# Fitting a helical minibinder to an Aspergillus Greek key domain

The edge of a β-sheet poses a mixed chemical problem. Nonpolar side chains that favor burial lie beside charged groups and backbone amides that are costly to pull out of water. A helical binder has spent most of its own backbone hydrogen bonds internally, so it must meet these demands largely with side chains.

The target here was a beta/gamma crystallin 'Greek key' domain-containing protein from Aspergillus, and the binder was a 71-residue minibinder. Every structure and every effect on binding described below came from computation, with nothing measured experimentally.

Target sequence: MVKVSQLTPLAAVLSGLASAASAQIGFCTDVNFGGTCINFPIVSDTCVDFKGGLTLLYHEVSSVIVPAGFICELYHDYGCTSSSITLLQGRWKGLFSVPNGSGSTMNFNDLTASFSCSPI

Starting binder: MSLVYKIIKALEKKYGNSFSEEEMKILRKLLRRASATNQEKYYNKLKKILKQYFGVDAAEFFDELFAQFLA

Each variant was made from the current lead and compared with it. All changes were in the binder, and target residues are labelled as such. The first lead was the starting design, which the modelling could not place reliably on the target.

## E22→Y and Y53→S

Combining E22→Y in helix 2 with Y53→S in helix 3 was predicted to impair binding. One position gained an aromatic ring while the other lost one. With no dependable placement before or after, contacts could not explain the decline or assign it to either change. Neither was kept.

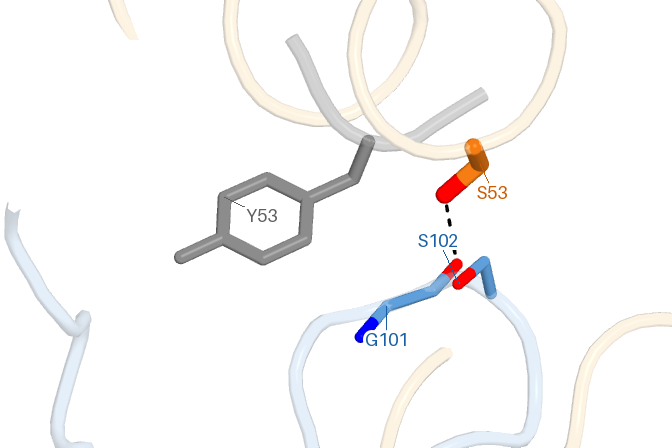
Y53→S near target G101 and S102, with the old binder overlaid on the new pose; the old side chain is gray, the new one orange and target residues blue. In every panel, a dashed line is a polar contact in that particular model; the discussion ignores those that don't recur across predictions.

## I49→R and G55→P

Computed binding went down with I49→R in helix 3 and G55→P in the following loop. The pair put a charge in place of a hydrocarbon side chain and restricted a flexible backbone. Either could have been costly, but the complex remained too uncertain to tell. Both were dropped.

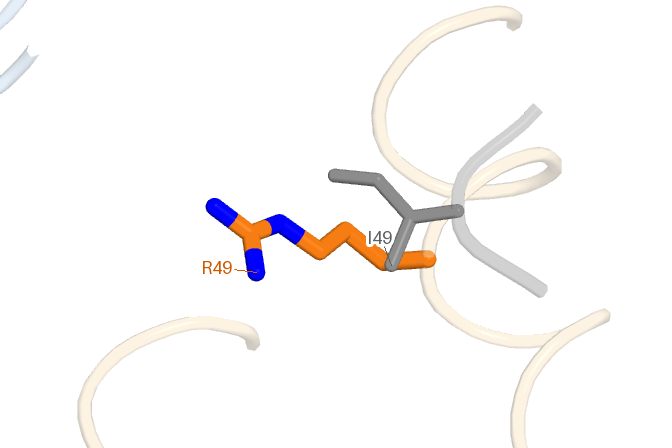
I49→R, with the old binder overlaid on the new pose and no target residue near enough to draw.

## Y42→F and Q52→E

Y42→F and Q52→E, both in helix 3, were together expected to reduce affinity. Each preserved shape while removing a hydrogen-bond donor, and the glutamate also added a negative charge. No trustworthy binding mode emerged to separate their effects, and the lead stayed as it was.

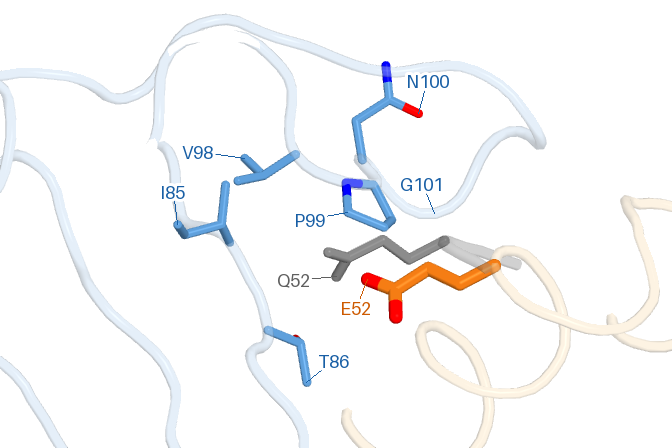
Q52→E with target I85, T86, V98, P99, N100 and G101.

## Y53→R

On its own, Y53→R was predicted to impair binding. Arginine has reach and donates hydrogen bonds, but it replaces a broad aromatic face with a flexible, charged chain. Neither version docked convincingly, so the cause was unresolved. Tyrosine stayed.

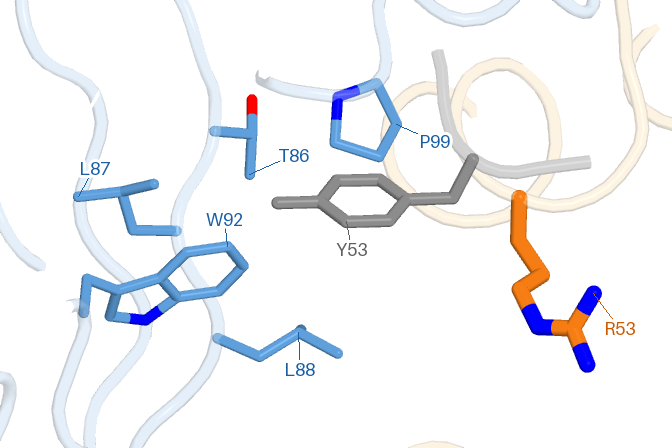
Y53→R with target T86, L87, L88, W92 and P99.

## L30→Q

L30→Q in helix 2 lowered computed binding. Glutamine is similar to leucine in size but polar, so a loss of nonpolar packing was plausible, although no reliable pose was available to show it. The change was discarded.

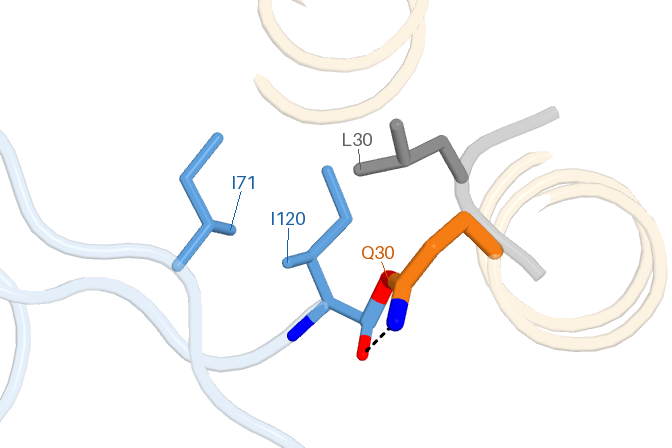
L30→Q with target I71 and I120.

## K29→E

Reversing a charge in helix 2 with K29→E left predicted binding about the same. The lysine's partners were unknown in the poorly placed lead, and the glutamate made no persistent contact with the target. Charge seemed to matter little here, and K29 remained.

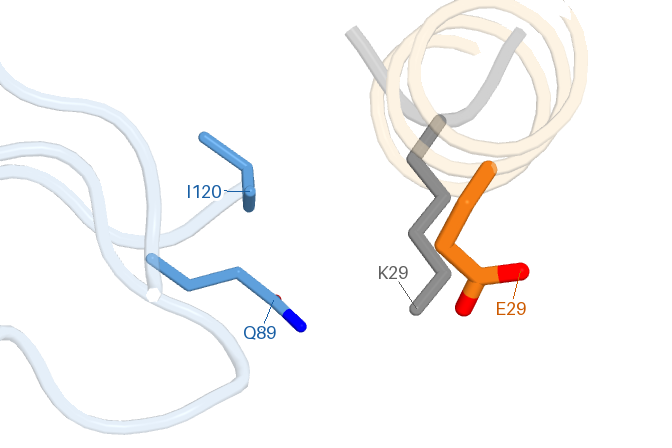
K29→E with target Q89 and I120.

## Y53→I

Y53→I was expected to reduce affinity. Isoleucine retained nonpolar character but lacked the ring and hydroxyl, suggesting that hydrophobicity alone was insufficient at this position. The binder's placement was still uncertain, and the change was not adopted.

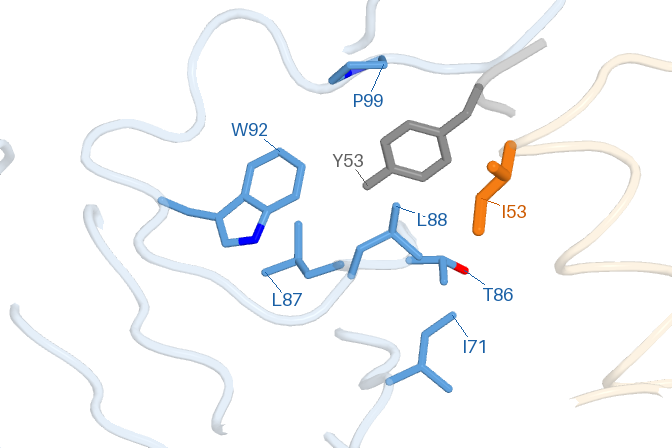
Y53→I with target I71, T86, L87, L88, W92 and P99.

## Y53→H

With Y53→H, computed binding fell. Histidine is aromatic and can form hydrogen bonds, but it is smaller and more polar than tyrosine. There were no dependable contacts to interpret, and the starting design remained the lead.

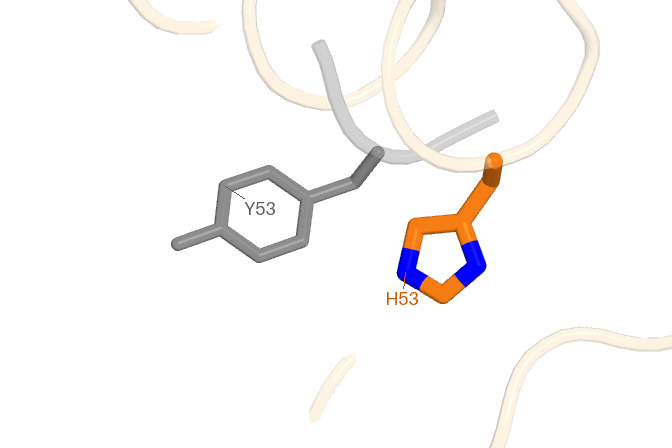
Y53→H, with the old binder overlaid on the new pose and no target residue within drawing range.

## E22→L

E22→L was predicted to improve binding. The binder now settled into a credible pose, with L22 in helix 2 resting against target Q89. Leucine favors helices and can be covered without the cost of dehydrating a carboxylate, which may have helped this helix approach the target. This variant became the lead.

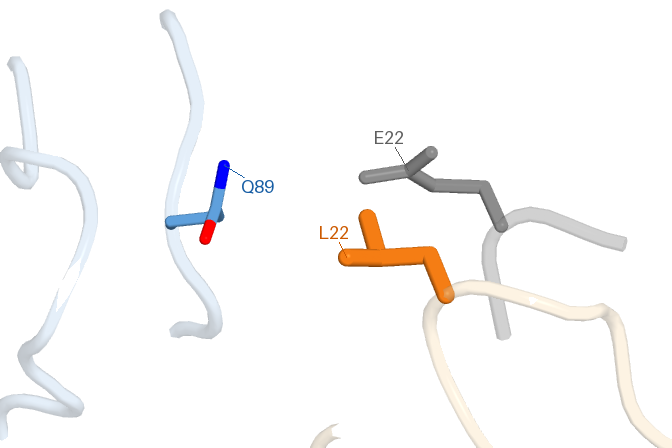
E22→L beside target Q89.

## K45→L and F54→V

Computed binding went up when K45→L and F54→V were made together in helix 3. K45 had touched and hydrogen-bonded to target S118, whereas L45 lay against target I71 and E73. F54 had only grazed target S102, while V54 formed a backbone-to-backbone hydrogen bond with it. Binder I26 also gained packing against target I71 and Q89, and binder I49 against target I71.

Better burial of the target's I71 was a plausible source of the gain, and the smaller valine may have let the backbones approach. Neither change was tested alone, and both were carried forward.

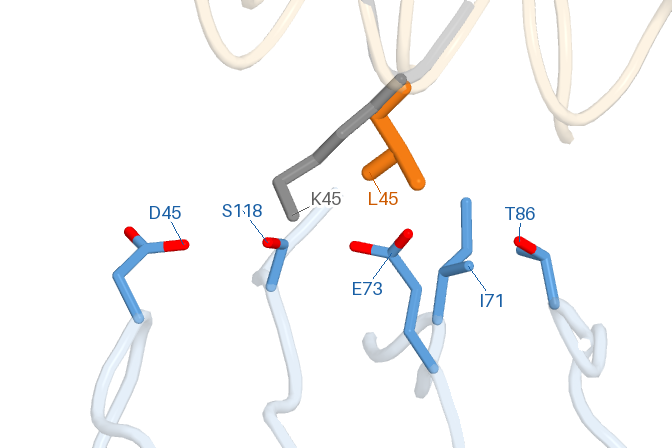
K45→L with target D45, I71, E73, T86 and S118.

## Y53→N

Y53→N was predicted to impair binding severely. In the current lead, Y53 packed against target L88, W92 and P99 and hydrogen-bonded to the backbone of target T86. With asparagine, the binder no longer had a reliable pose.

Tyrosine apparently met two needs at once, covering a nonpolar patch and satisfying a backbone group. That reading also fitted the earlier results with serine, arginine, isoleucine and histidine, none of which combines a large ring with a hydroxyl. Y53 was retained.

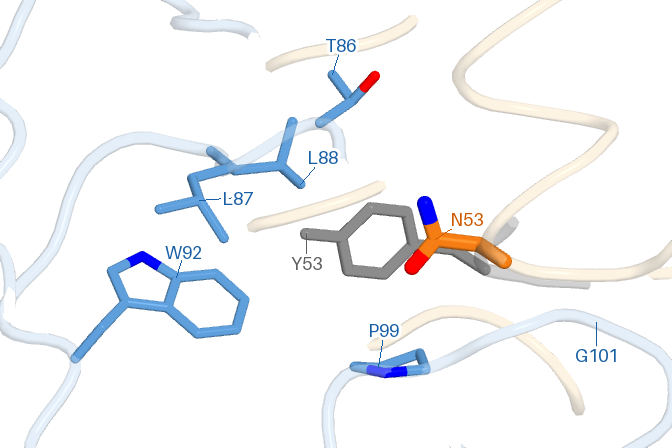
Y53→N with target T86, L87, L88, W92, P99 and G101.

## E23→R

E23→R in helix 2 made little difference to computed binding. Both side chains leaned on target L88, probably through their hydrocarbon stems, which would explain the indifference to charge. Binder I49 lost its contact with target T86 without evident cost. The lead kept E23.

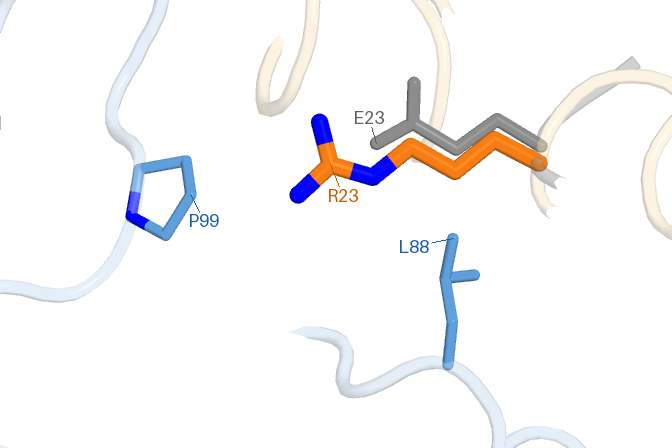
E23→R with target L88 and P99.

## M1→Q, E12→K and I26→T

The combination of M1→Q, E12→K and I26→T was expected to enhance affinity. Position 1 at the terminus and position 12 in helix 1 had no lasting target contact before or after. In helix 2, I26 had touched target I71, L88, Q89 and I120, while T26 touched only L88.

Elsewhere, binder K41 came to lie against target D45, binder Y42 lost its packing and hydrogen bond with that aspartate, and binder I49 lost contact with target T86. These shifts did not readily explain the gain, nor could any one change be credited. All three entered the lead.

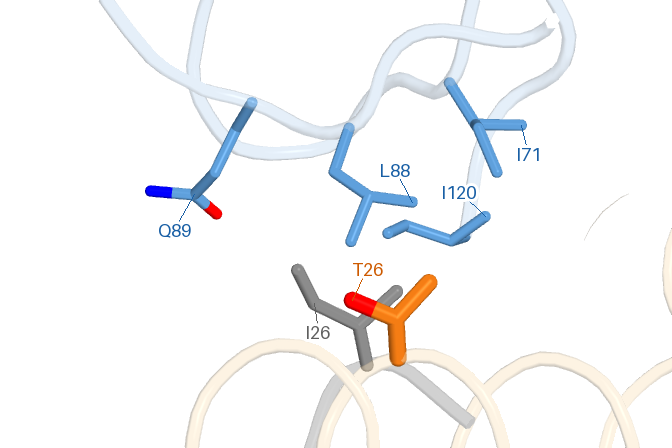
I26→T with target I71, L88, Q89 and I120.

## K48→E

Computed binding dropped sharply with K48→E in helix 3. K48 had formed a salt bridge with target E73, and the glutamate variant could not be placed with any certainty. Turning an attractive pair into two neighboring negative charges was the likely cause. Unlike the reversals at positions 23 and 29, this one disrupted an identified ion pair. Lysine stayed.

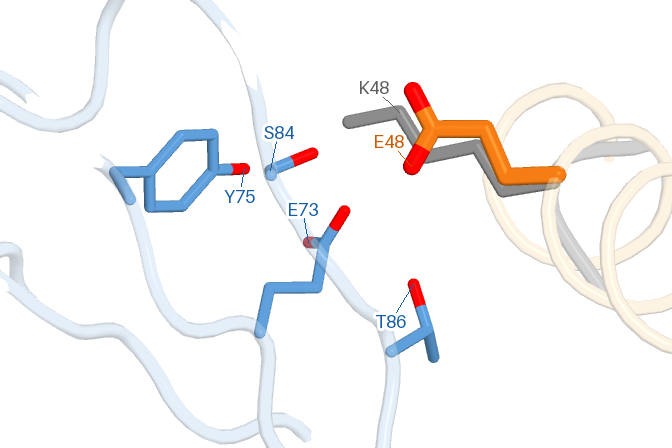
K48→E with target E73, Y75, S84 and T86, the variant overlaid on the earlier design's pose.

## L27→M

L27→M left predicted affinity essentially unchanged. Neither residue at this helix 2 position engaged the target consistently, and the two are similar in size and nonpolar character. L27 was kept.

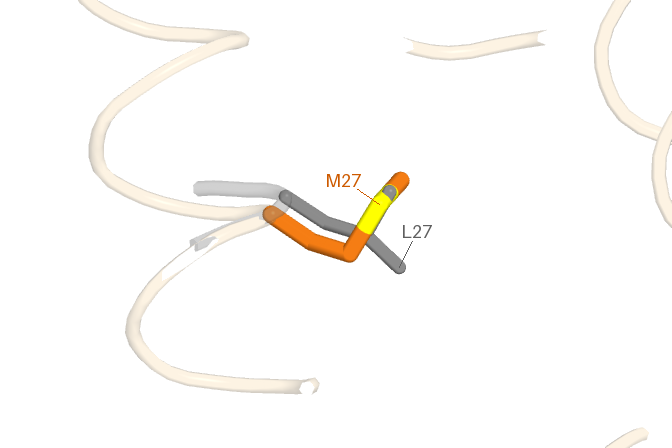
L27→M, with no target residue close enough to show.

## I49→V

I49→V was predicted to improve binding. Isoleucine had packed against target I71 and L88, while valine, one carbon smaller, kept only the contact with L88. Binder L45 also lost contact with target I71.

Fewer contacts can accompany a better fit, and the trimmed side chain may have relieved crowding. A preference for a compact nonpolar residue would also fit the earlier decline with arginine, although that variant included G55→P. V49 was carried forward.

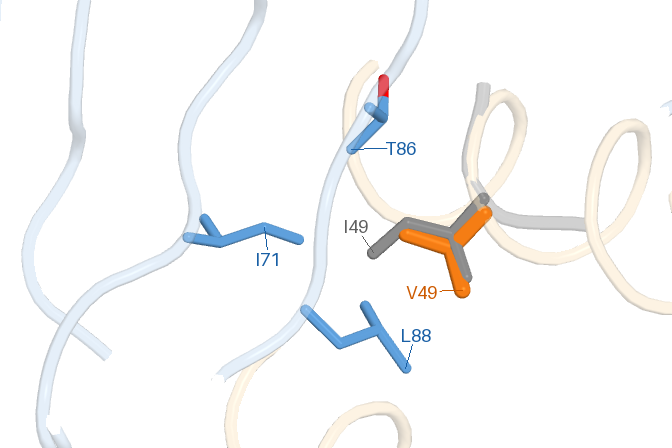
I49→V with target I71, T86 and L88.

## F66→I

Computed binding rose with F66→I in helix 4. Neither side chain made a stable target contact, and binder R33 lost a hydrogen bond to the backbone of target P119. The contacts did not account for the improvement, though altered packing within the binder was a possibility. The change joined the lead.

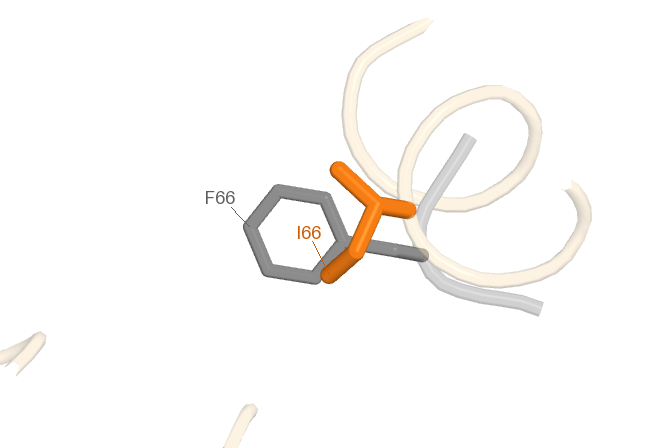
F66→I, with no target residue near enough to appear.

## T26→S

T26→S was expected to reduce affinity. Both residues touched target L88, but binder L22 lost its packing against that leucine, while binder Y53 gained a hydrogen bond to its backbone. Threonine's methyl group may have supported the packing around target L88 in a way the new bond could not replace. This did not imply that bigger was always better, since the larger isoleucine had been replaced in a favorable variant. T26 stayed.

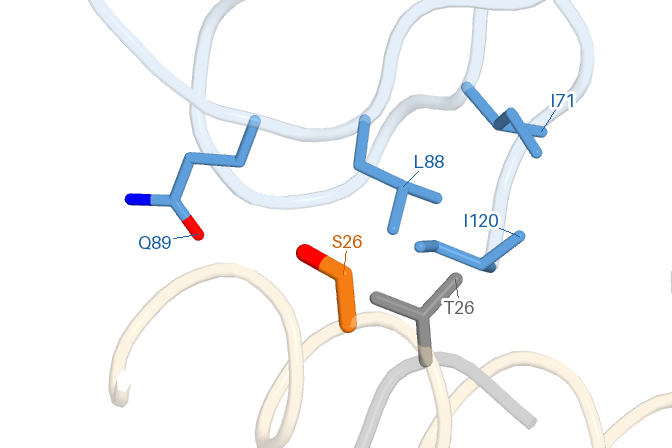
T26→S with target I71, L88, Q89 and I120.

## What this target wants from a binder

The best design carried M1→Q, E12→K, E22→L, I26→T, K45→L, I49→V, F54→V and F66→I. It was predicted to bind far better than the starting design, through a well-defined interface built from helices 2 and 3.

Final binder: QSLVYKIIKALKKKYGNSFSELEMKTLRKLLRRASATNQEKYYNLLKKVLKQYVGVDAAEFFDELIAQFLA

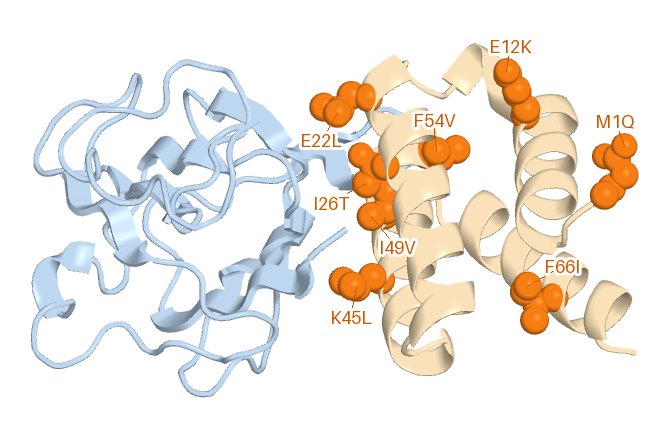
The whole final complex, with the target pale blue, the binder pale orange and side chains that differ from the start shown as orange spheres.

The predictions favored close packing around target L88, supplied by binder L22, E23, T26, V49 and Y53. Tyrosine was the clear preference at position 53, where it also covered target W92 and P99 and hydrogen-bonded to the backbone of target T86. Around it, they favored leucine over glutamate at 22, threonine over serine at 26 and valine over isoleucine at 49. Position 23 accepted a long side chain of either charge.

The target's acidic groups were met by lysines. Binder K48 formed a salt bridge with target E73, with L45 packed alongside, and binder K41 paired with target D45, although that pairing was never tested directly. Binder L30, preferred over glutamine, covered target I71 and I120, while binder K29 and R33 also rested against I120.

Backbone hydrogen bonds completed the modelled interface. Binder Y42 bonded to the backbone of target P119, and binder Q52 to that of target T86 and P99. The main chain of binder Q52 paired with target N100 and G101, and that of binder V54 with target S102. Positions 42, 52 and 54 were changed only in combinations, so their individual requirements were less certain.

Above all, the predictions argued against replacing Y53 or putting a negative charge at position 48. They also disfavored glutamine at 30 and serine at 26, and gave no reason to add bulk merely to gain contacts.